The target is a type II toxin-antitoxin system RelE/ParE family toxin from the Telluria group, possibly just one domain of it.

Target sequence: MVRWSLAAAKLLAQTLEHIDTQDPGTALIIMQRVQSALDLIVLHPALGTPTTRPGIRWFAIPKTGHLIEYRAGKTGITVTRWARQARRRKG

Starting nanobody, numbered sequentially along the chain: QVQLVESGGGLVQAGDSLRLSCAASGRGSLFSAMGWFRQAPGKERERVASINFLEGTTDYADSVKGRFTISRDNAKRTLYLQMNTLKPEDTAVYYCAAKSLTGEYYWGQGTQVTVSS

In silico complex, binder last:
């Protein structure tokens, strides 16, 4: 089972709506990749990389430029954050 | 301009199976949830089955558990309802419904299912 915090769900929705206004096909593809990643994480909760917060891991969702943070529990995972992957820039 | 179009209804005998389809089209047809509802003559519309795509949860009304299965084909934006072991009390107009990522609700026009004894 996958649960989403309100904050994470809102950020995902904002991201997909923004993308959908410019390229509707891409927004659907990204949503599908998010769903596929979550299916995998439910089966393998330790797949993500540990963070400095106890019990919270992150996972970069392939080909989306975004990552999730999640907490694994006994009955499933809770997605706690949706964020862009950090980019290194030289200014 | 999201459109939901149901199909697959008809007249069947008790014990038969039917598969309903709901094709989603139009700009903005990204949904956080989809479901099937039904309304028999003189009764209030009731939820039959739903999928929440963000949470990966599926819910069924008690009266259809074990007989009906909801599923989705994401590539085709199509929602299905497999209805097995149909009973006369399943007779109703069946509606597809969807909730957008921004919280808007959309409804199809419905498809009639009639189960004779």
């Amino acid at each position: 089972m996958v649960r989403w915090s309100l904050a994470a769900a809102k950020l995902l929705a904002q991201t997909l709506e923004h993308i959908d206004t410019q390229d509707p096909g891409t927004a659907l593809i990204i949503m599908q990749r998010v769903q596929s990643a979550l299916d995998l994480i439910v089966l393998h909760p330790a797949l993500g990389t540990p963070t400095t917060r106890p019990g919270i891991r992150w996972f970069a969702i392939p080909k989306t430029g975004h990552l999730i943070e999640y907490r694994a529990g006994k009955t499933g995972i809770t997605v706690t954050r949706w964020a862009r992957q950090a980019r290194r820039r030289k200014g | 301009q999201v459109q939901l179009v149901e199909s697959g209804g008809g007249l069947v005998q008790a014990g038969d199976s039917l598969r309903l389809s709901c094709a989603a089209s139009g700009r903005g047809s990204l949904f956080s949830a989809m479901g099937w509802f039904r309304q028999a003559p003189g009764k209030e519309r009731e939820r039959v089955a739903s999928i929440n795509f963000l949470e990966g949860t599926t819910d069924y009304a008690d009266s259809v558990k074990g007989r009906f299965t909801i599923s989705r084909d994401n590539a085709k934006r199509t929602l299905y309802l497999q209805m097995n072991t149909l009973k006369p009390e399943d007779t109703a107009v069946y509606y597809c419904a969807a909730k957008s990522l921004t919280g808007e609700y959309y409804w199809g026009q419905g498809t009639q299912v009639t189960v004779s004894s």

All the structures and binding effects described here were predicted by computation, not measured.

## Round 1: K99E and Y105D

The swaps K99E and Y105D put acidic residues into the binder's CDR3. The starting design could not be placed reliably on the target, so Lys99 and Tyr105 had no known partners. The pair was computed to be unfavorable. The placement stayed uncertain, leaving no contacts to explain the result.

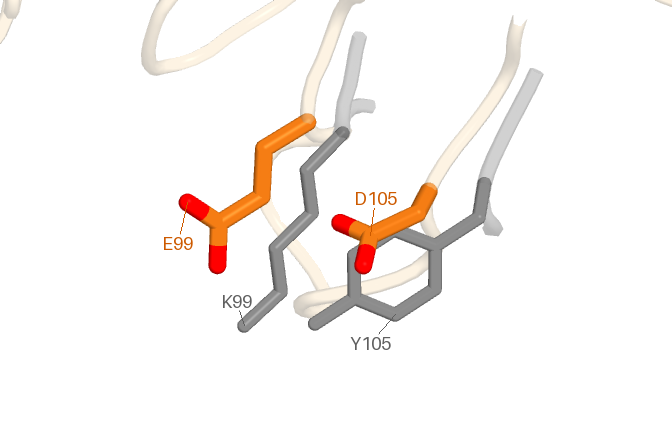
K99E and Y105D, with old side chains in gray and new ones in orange; target residues are blue in the close-ups, but none is near enough to appear here. Only one of the repeated predictions is pictured each time, with dashes for its possible hydrogen bonds; some don't hold up in repeat predictions, and the text doesn't count them.

## Round 2: L101P

L101P replaced a CDR3 leucine, also without known partners, with proline. Computed binding went down. Proline restricts the backbone, but with the complex still unresolved, its effect on the interface could not be judged.

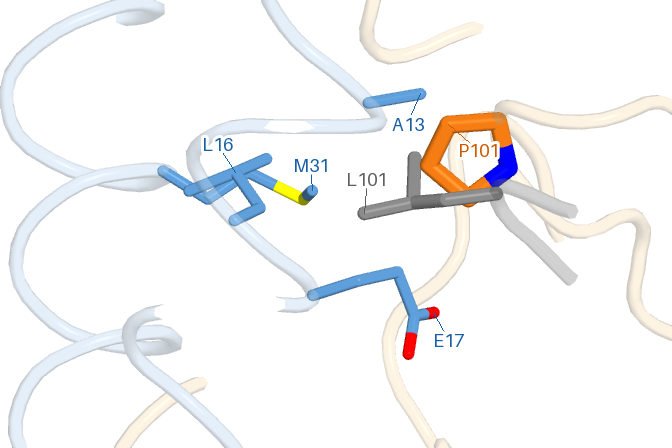
L101P, shown with target Ala13, Leu16, Glu17 and Met31.

## Round 3: L54R and L101E

L54R in CDR2 and L101E in CDR3 traded leucines with no established contacts for charged residues. This variant was predicted to bind more weakly than the start. It found no dependable position either, and the effects of the two swaps could not be separated.

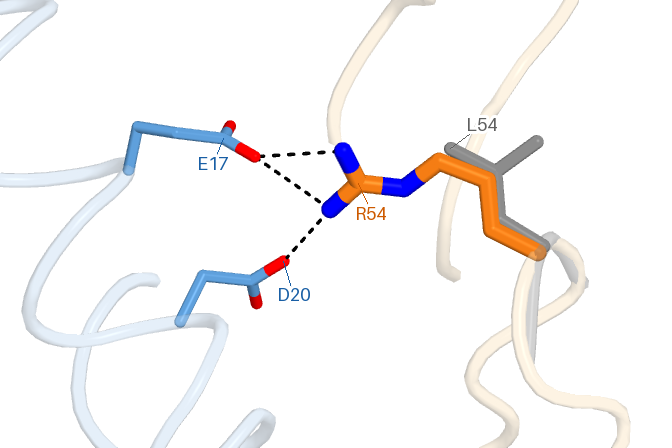
L54R, with the old binder laid onto the new pose beside target Glu17 and Asp20.

## Round 4: L54A

L54A cut the same CDR2 leucine, still without a defined partner, down to a methyl group. The swap was predicted to be harmful. Losing hydrophobic surface may have mattered, but there was no trustworthy interface to check that against.

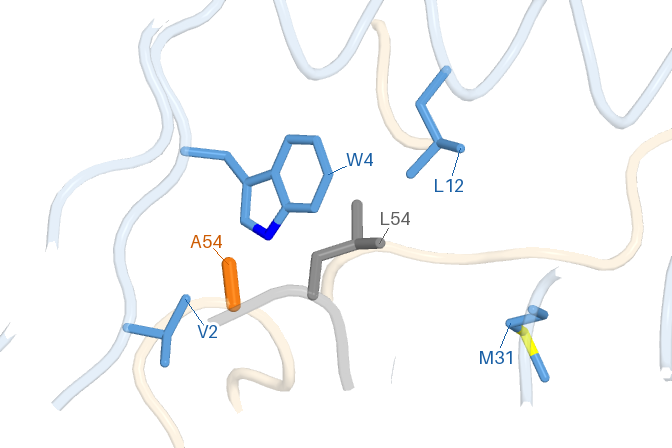
L54A, shown with target Val2, Trp4, Leu12 and Met31.

## Round 5: G56L

G56L added a side chain at a CDR2 glycine that had no assignable contacts. Computed binding went up sharply, and this became the best design so far.

The nanobody now had a credible position, with Leu56 resting against the target's Val2, Leu38 and Asp39. Val2 lies on a strand and Leu38 on a helix, so the leucine probably anchored the loop by covering a hydrophobic patch between them that glycine could not fill.

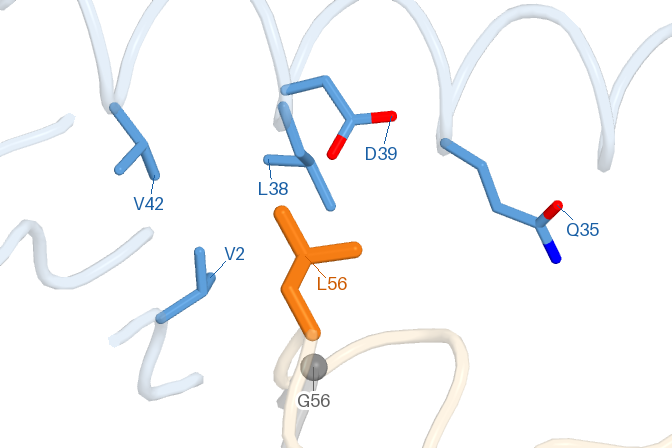
G56L, shown with target Val2, Gln35, Leu38, Asp39 and Val42.

## Round 6: R27Y and F31L

R27Y and F31L altered CDR1, where Arg27 grazed the target's Asp20 and Thr21, and Phe31 brushed its Met31. Together they were computed to be unfavorable relative to the G56L design.

Tyr27 and Leu31 made only marginal contact, with Asp20 and Met31 respectively, and the binder's Asn74 came away from target Gln32. Removing a positive charge near Asp20 may have contributed, though either swap could have been responsible.

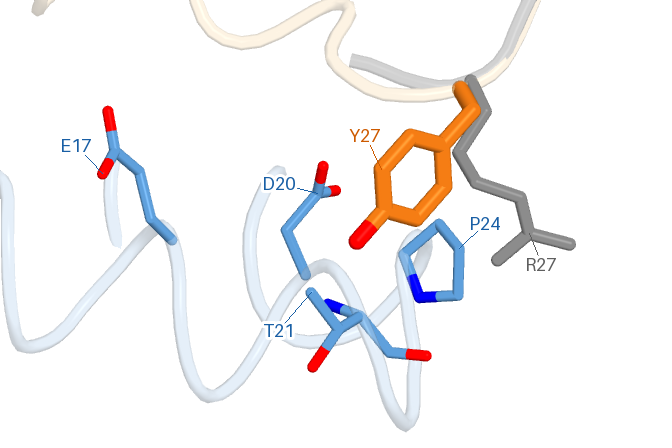
R27Y, shown with target Glu17, Asp20, Thr21 and Pro24.

## Round 7: L30Y and T102R

Next came L30Y in CDR1 and T102R in CDR3. Leu30 lay against the target's Leu16, Asp20, Ala27 and Leu28, while Thr102 scarcely reached its Glu17. The variant was predicted to bind more tightly, and both swaps joined G56L in the best design so far.

Tyr30 kept the leucine's partners and also reached target Met31, while Arg102 lay along Glu17 and formed a salt bridge with it. Elsewhere on the binder, Arg72 gained a hydrogen bond to Gln35, Leu101 shifted from Leu16 to Leu12, and Asn74 left Gln32. Fuller hydrophobic coverage and the charge pair were both plausible reasons for the gain.

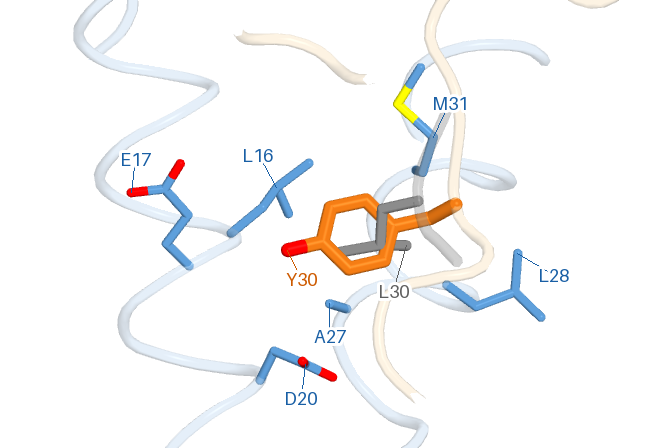
L30Y, shown with target Leu16, Asp20, Ala27, Leu28 and Met31.

## Round 8: Y30H

Y30H put a smaller, more polar ring in place of the tyrosine that spanned the target's Leu16, Asp20, Ala27, Leu28 and Met31. Computed binding fell steeply.

His30 formed a hydrogen bond with Asp20 but lost Leu16 and Met31. Farther away, the binder's Leu54 left Leu12, and its Glu55 and Arg72 lost their hydrogen bonds to Val2 and Gln35. The new polar contact apparently could not make up for poorer coverage of a mostly hydrophobic site.

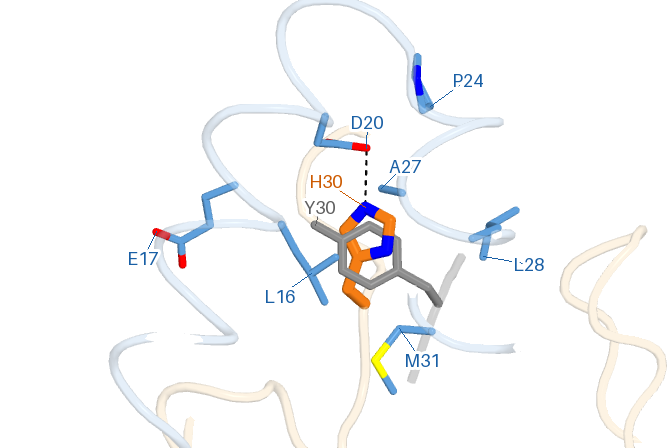
Y30H, shown with target Leu16, Asp20, Ala27, Leu28 and Met31.

## Round 9: R27N

R27N shortened and neutralized the CDR1 arginine, which at this stage skimmed the target's Asp20 and Pro24. The swap was predicted to be harmful.

Asn27 skimmed the same residues, so the contacts explained little. As in round 6, losing the attraction to the acidic Asp20 was a possible cause.

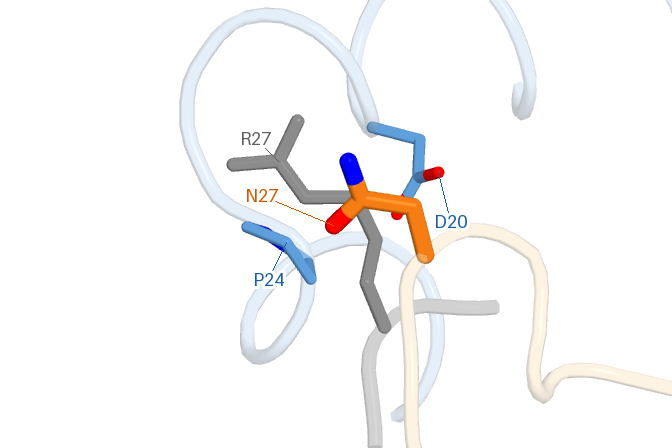
R27N, shown with target Asp20 and Pro24.

## Round 10: Y30R and L101G

Y30R placed a charge where Tyr30 covered the target's patch around Leu16 and Leu28, and L101G removed the side chain touching its Leu12 and Ala13. The combination was computed to be strongly unfavorable.

The binder no longer had a well-defined position. Giving up hydrophobic contact in both loops at once was a likely cause, but neither swap was tested alone.

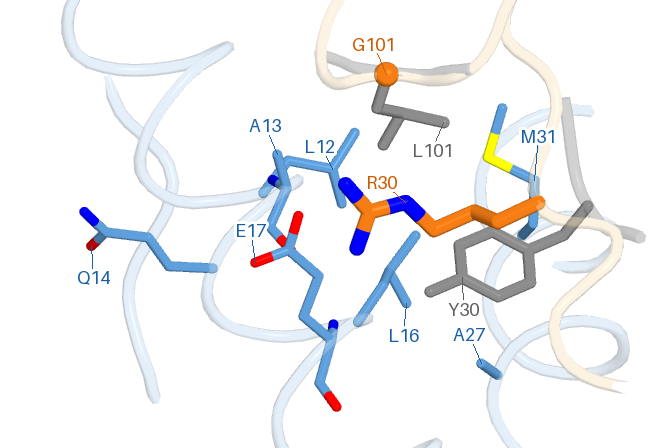
Y30R and L101G, with the variant laid onto the earlier design's pose near target Leu12, Ala13, Leu16, Ala27 and Met31.

## Round 11: Y30F

Y30F removed only the hydroxyl from the ring lying across the target's Leu16, Asp20, Ala27, Leu28 and Met31. Computed binding went down.

Phe30 held on to Leu16, Asp20 and Ala27 but lost Leu28 and Met31. New backbone hydrogen bonds, from binder Gly28 to Asp20 and binder Asn74 to Gln32, did not compensate. Tyr30 had shown no hydrogen bond in the best design so far, so its hydroxyl may have mattered for reach or for seating the ring.

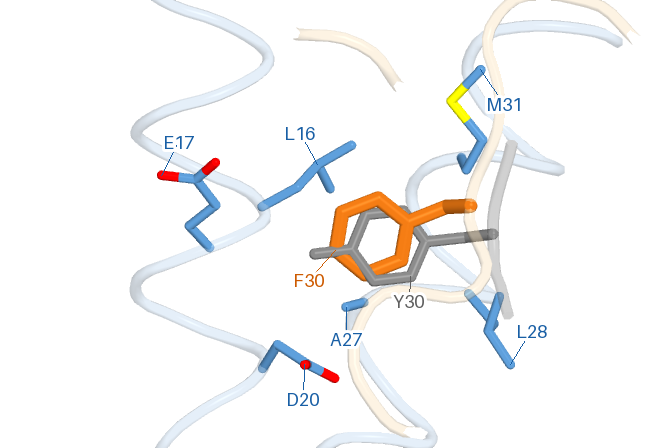
Y30F, shown with target Leu16, Asp20, Ala27, Leu28 and Met31.

## Round 12: Y30D

Y30D put a short acid in place of the same tyrosine, next to the target's Asp20 and its hydrophobic neighbors. This variant was predicted to bind far more weakly.

Asp30 lost the tyrosine's packing and sat close to the like-charged Asp20. The binder's Phe53 also came off Gln35. Charge repulsion and an uncovered hydrophobic patch probably added up.

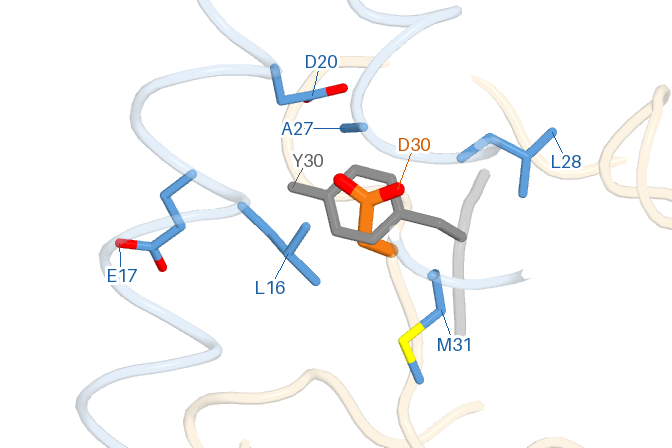
Y30D, shown with target Leu16, Asp20, Ala27, Leu28 and Met31.

## Round 13: L54Y and R102K

L54Y enlarged a CDR2 leucine that nestled against the target's Trp4, Leu12 and Met31 and made a backbone hydrogen bond to Trp4. R102K changed the residue paired with target Glu17. The swaps were predicted to be very harmful together.

The complex could no longer be modelled reliably. Since lysine kept the positive charge, crowding by Tyr54 was a reasonable suspect, but a cost from R102K could not be excluded.

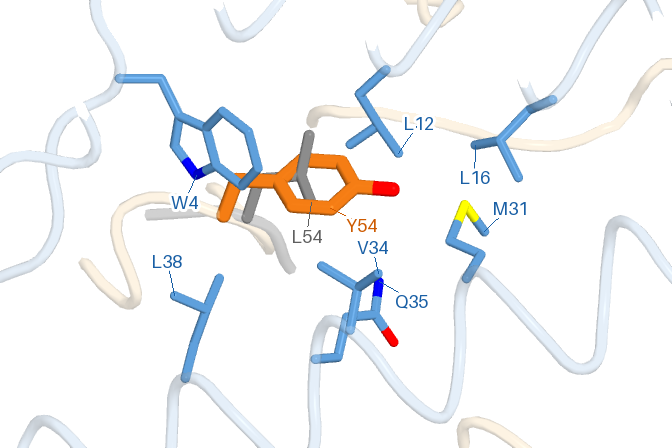
L54Y, shown with target Trp4, Leu12, Leu16, Met31, Val34 and Leu38.

## Round 14: R102E

R102E reversed the charge of the CDR3 residue that formed the salt bridge with target Glu17. Computed binding dropped.

Glu102 sat near Glu17, presumably turning an attraction into a repulsion. With no other contact changes, this supported a preference for positive over negative charge here.

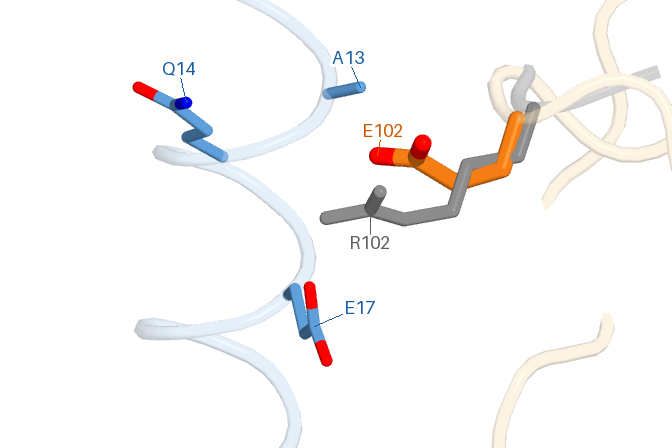
R102E, shown with target Ala13, Gln14 and Glu17.

## Round 15: Y30L and L56V

Y30L restored the original leucine where Tyr30 reached from the target's Leu16 to its Met31. L56V shortened the residue touching its Val2, Leu38 and Asp39. The result was computed to be unfavorable.

Leu30 lost Met31 and Val56 lost Asp39, while the binder's Leu101 moved from Leu12 to Leu16. Both smaller side chains seemed to fill their sites less well, though their separate costs were unknown.

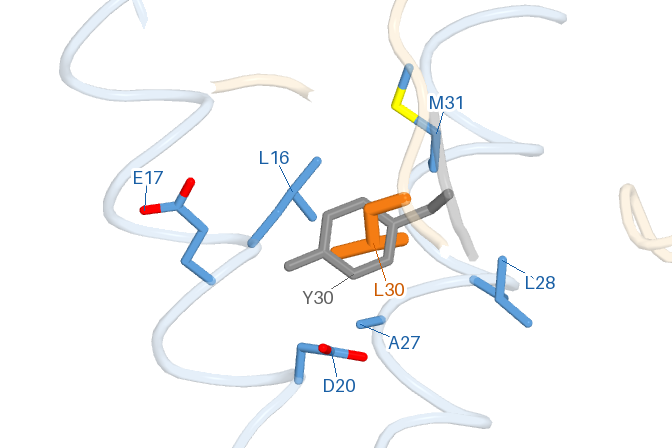
Y30L, shown with target Leu16, Asp20, Ala27, Leu28 and Met31.

## Round 16: F31L and F53W

F31L changed a CDR1 residue in light contact with the target's Met31 and Gln35, and F53W enlarged the CDR2 ring resting on Gln35. Predicted binding became much weaker.

Trp53 still lay on Gln35, and Leu31 grazed only Met31. The binder's Tyr30 gained a hydrogen bond to Asp20 but let go of Leu28. These modest shifts did not account for so large a loss.

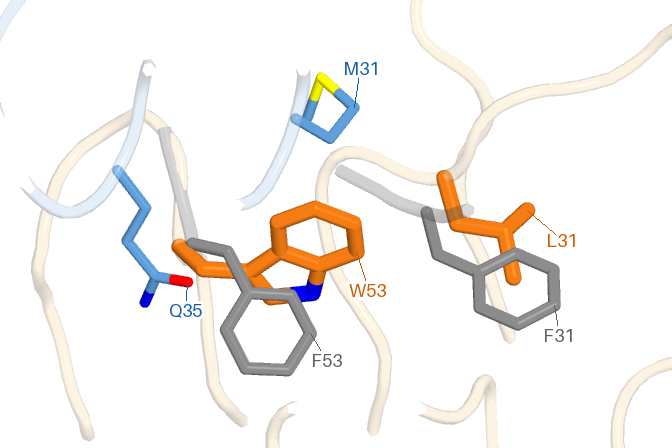
F53W and F31L, shown with target Met31 and Gln35.

## Round 17: L101P

L101P was tried again, now on the design carrying G56L, L30Y and T102R, in which Leu101 touched the target's Leu12 and Ala13. This time it was predicted to be helpful, and it was carried forward.

Pro101 sat against Ala13 and Leu16 on the target helix. Its compact ring may have suited that surface while steadying the loop beside Arg102. The same swap had been computed to be unfavorable in round 2, so its value apparently depended on the earlier swaps being in place.

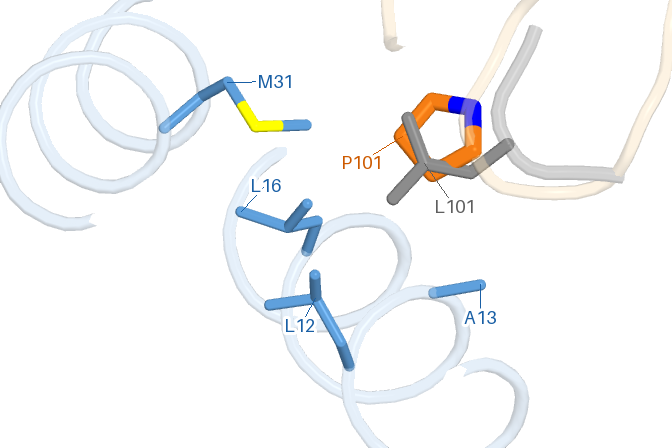
L101P, shown with target Leu12, Ala13, Leu16 and Met31.

## Round 18: S32T

S32T added a methyl group to a CDR1 serine at the fringe of target Met31. The variant was predicted to bind more weakly than the proline-bearing design.

Thr32 made the same faint contact, so the interface offered no clear explanation.

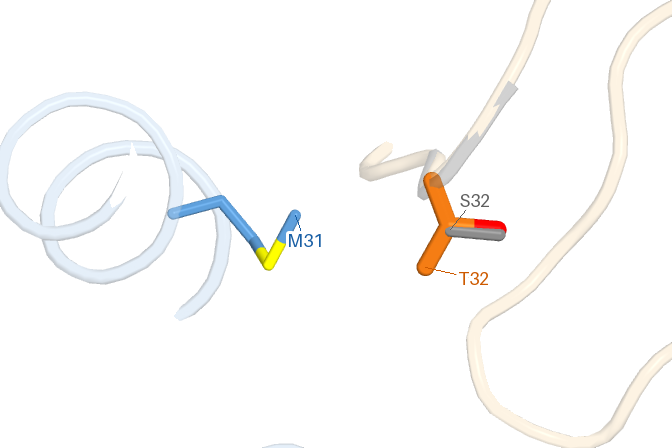
S32T, shown with target Met31.

## The final design and what the target wants

The best design overall came from round 17 and carried L30Y, G56L, L101P and T102R. It was predicted to bind far more tightly than the start, with a confidently modelled interface.

Final sequence: QVQLVESGGGLVQAGDSLRLSCAASGRGSYFSAMGWFRQAPGKERERVASINFLELTTDYADSVKGRFTISRDNAKRTLYLQMNTLKPEDTAVYYCAAKSPRGEYYWGQGTQVTVSS

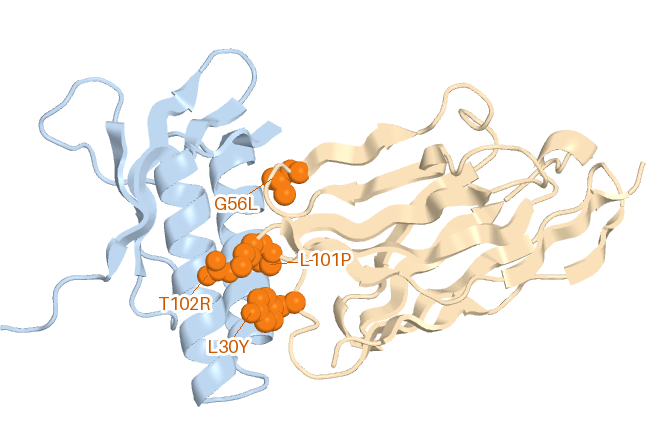
The final complex, with the target in pale blue, the binder in pale orange and the side chains that differ from the start as orange spheres.

The predictions favored a hydrophobic anchor in CDR2. Leu56, on the target's Val2, Leu38 and Asp39, gave the clearest single gain. Beside it, Leu54 fitted against Trp4, Leu12 and Met31, and Phe53 rested on Gln35. Backbone hydrogen bonds from Leu54 to Trp4 and from Glu55 to Val2 tied the loop to the target's strand.

In CDR1, they favored a large, uncharged ring at position 30, with tyrosine the best tried. In the final model it covered the target's Leu16, Asp20, Ala27 and Leu28. In CDR3, they favored proline at 101 against Ala13 and Leu16, once the other swaps were present.

Arginine suited the acidic side of the site. Arg102 paired with Glu17, and in the final model Arg27 formed a salt bridge with Asp20 and hydrogen bonds to the backbone of Asp20 and Thr21. From the framework, Arg72 hydrogen-bonded to Gln35 and Arg77 lay against Leu28.

The predictions argued most clearly against acids facing the target's Asp20 or Glu17, smaller or more polar residues at binder position 30, and loss of Arg27. Shrinking Leu56, enlarging Leu54 or Phe53, and replacing Phe31 also looked risky, although those changes were only tried alongside other swaps.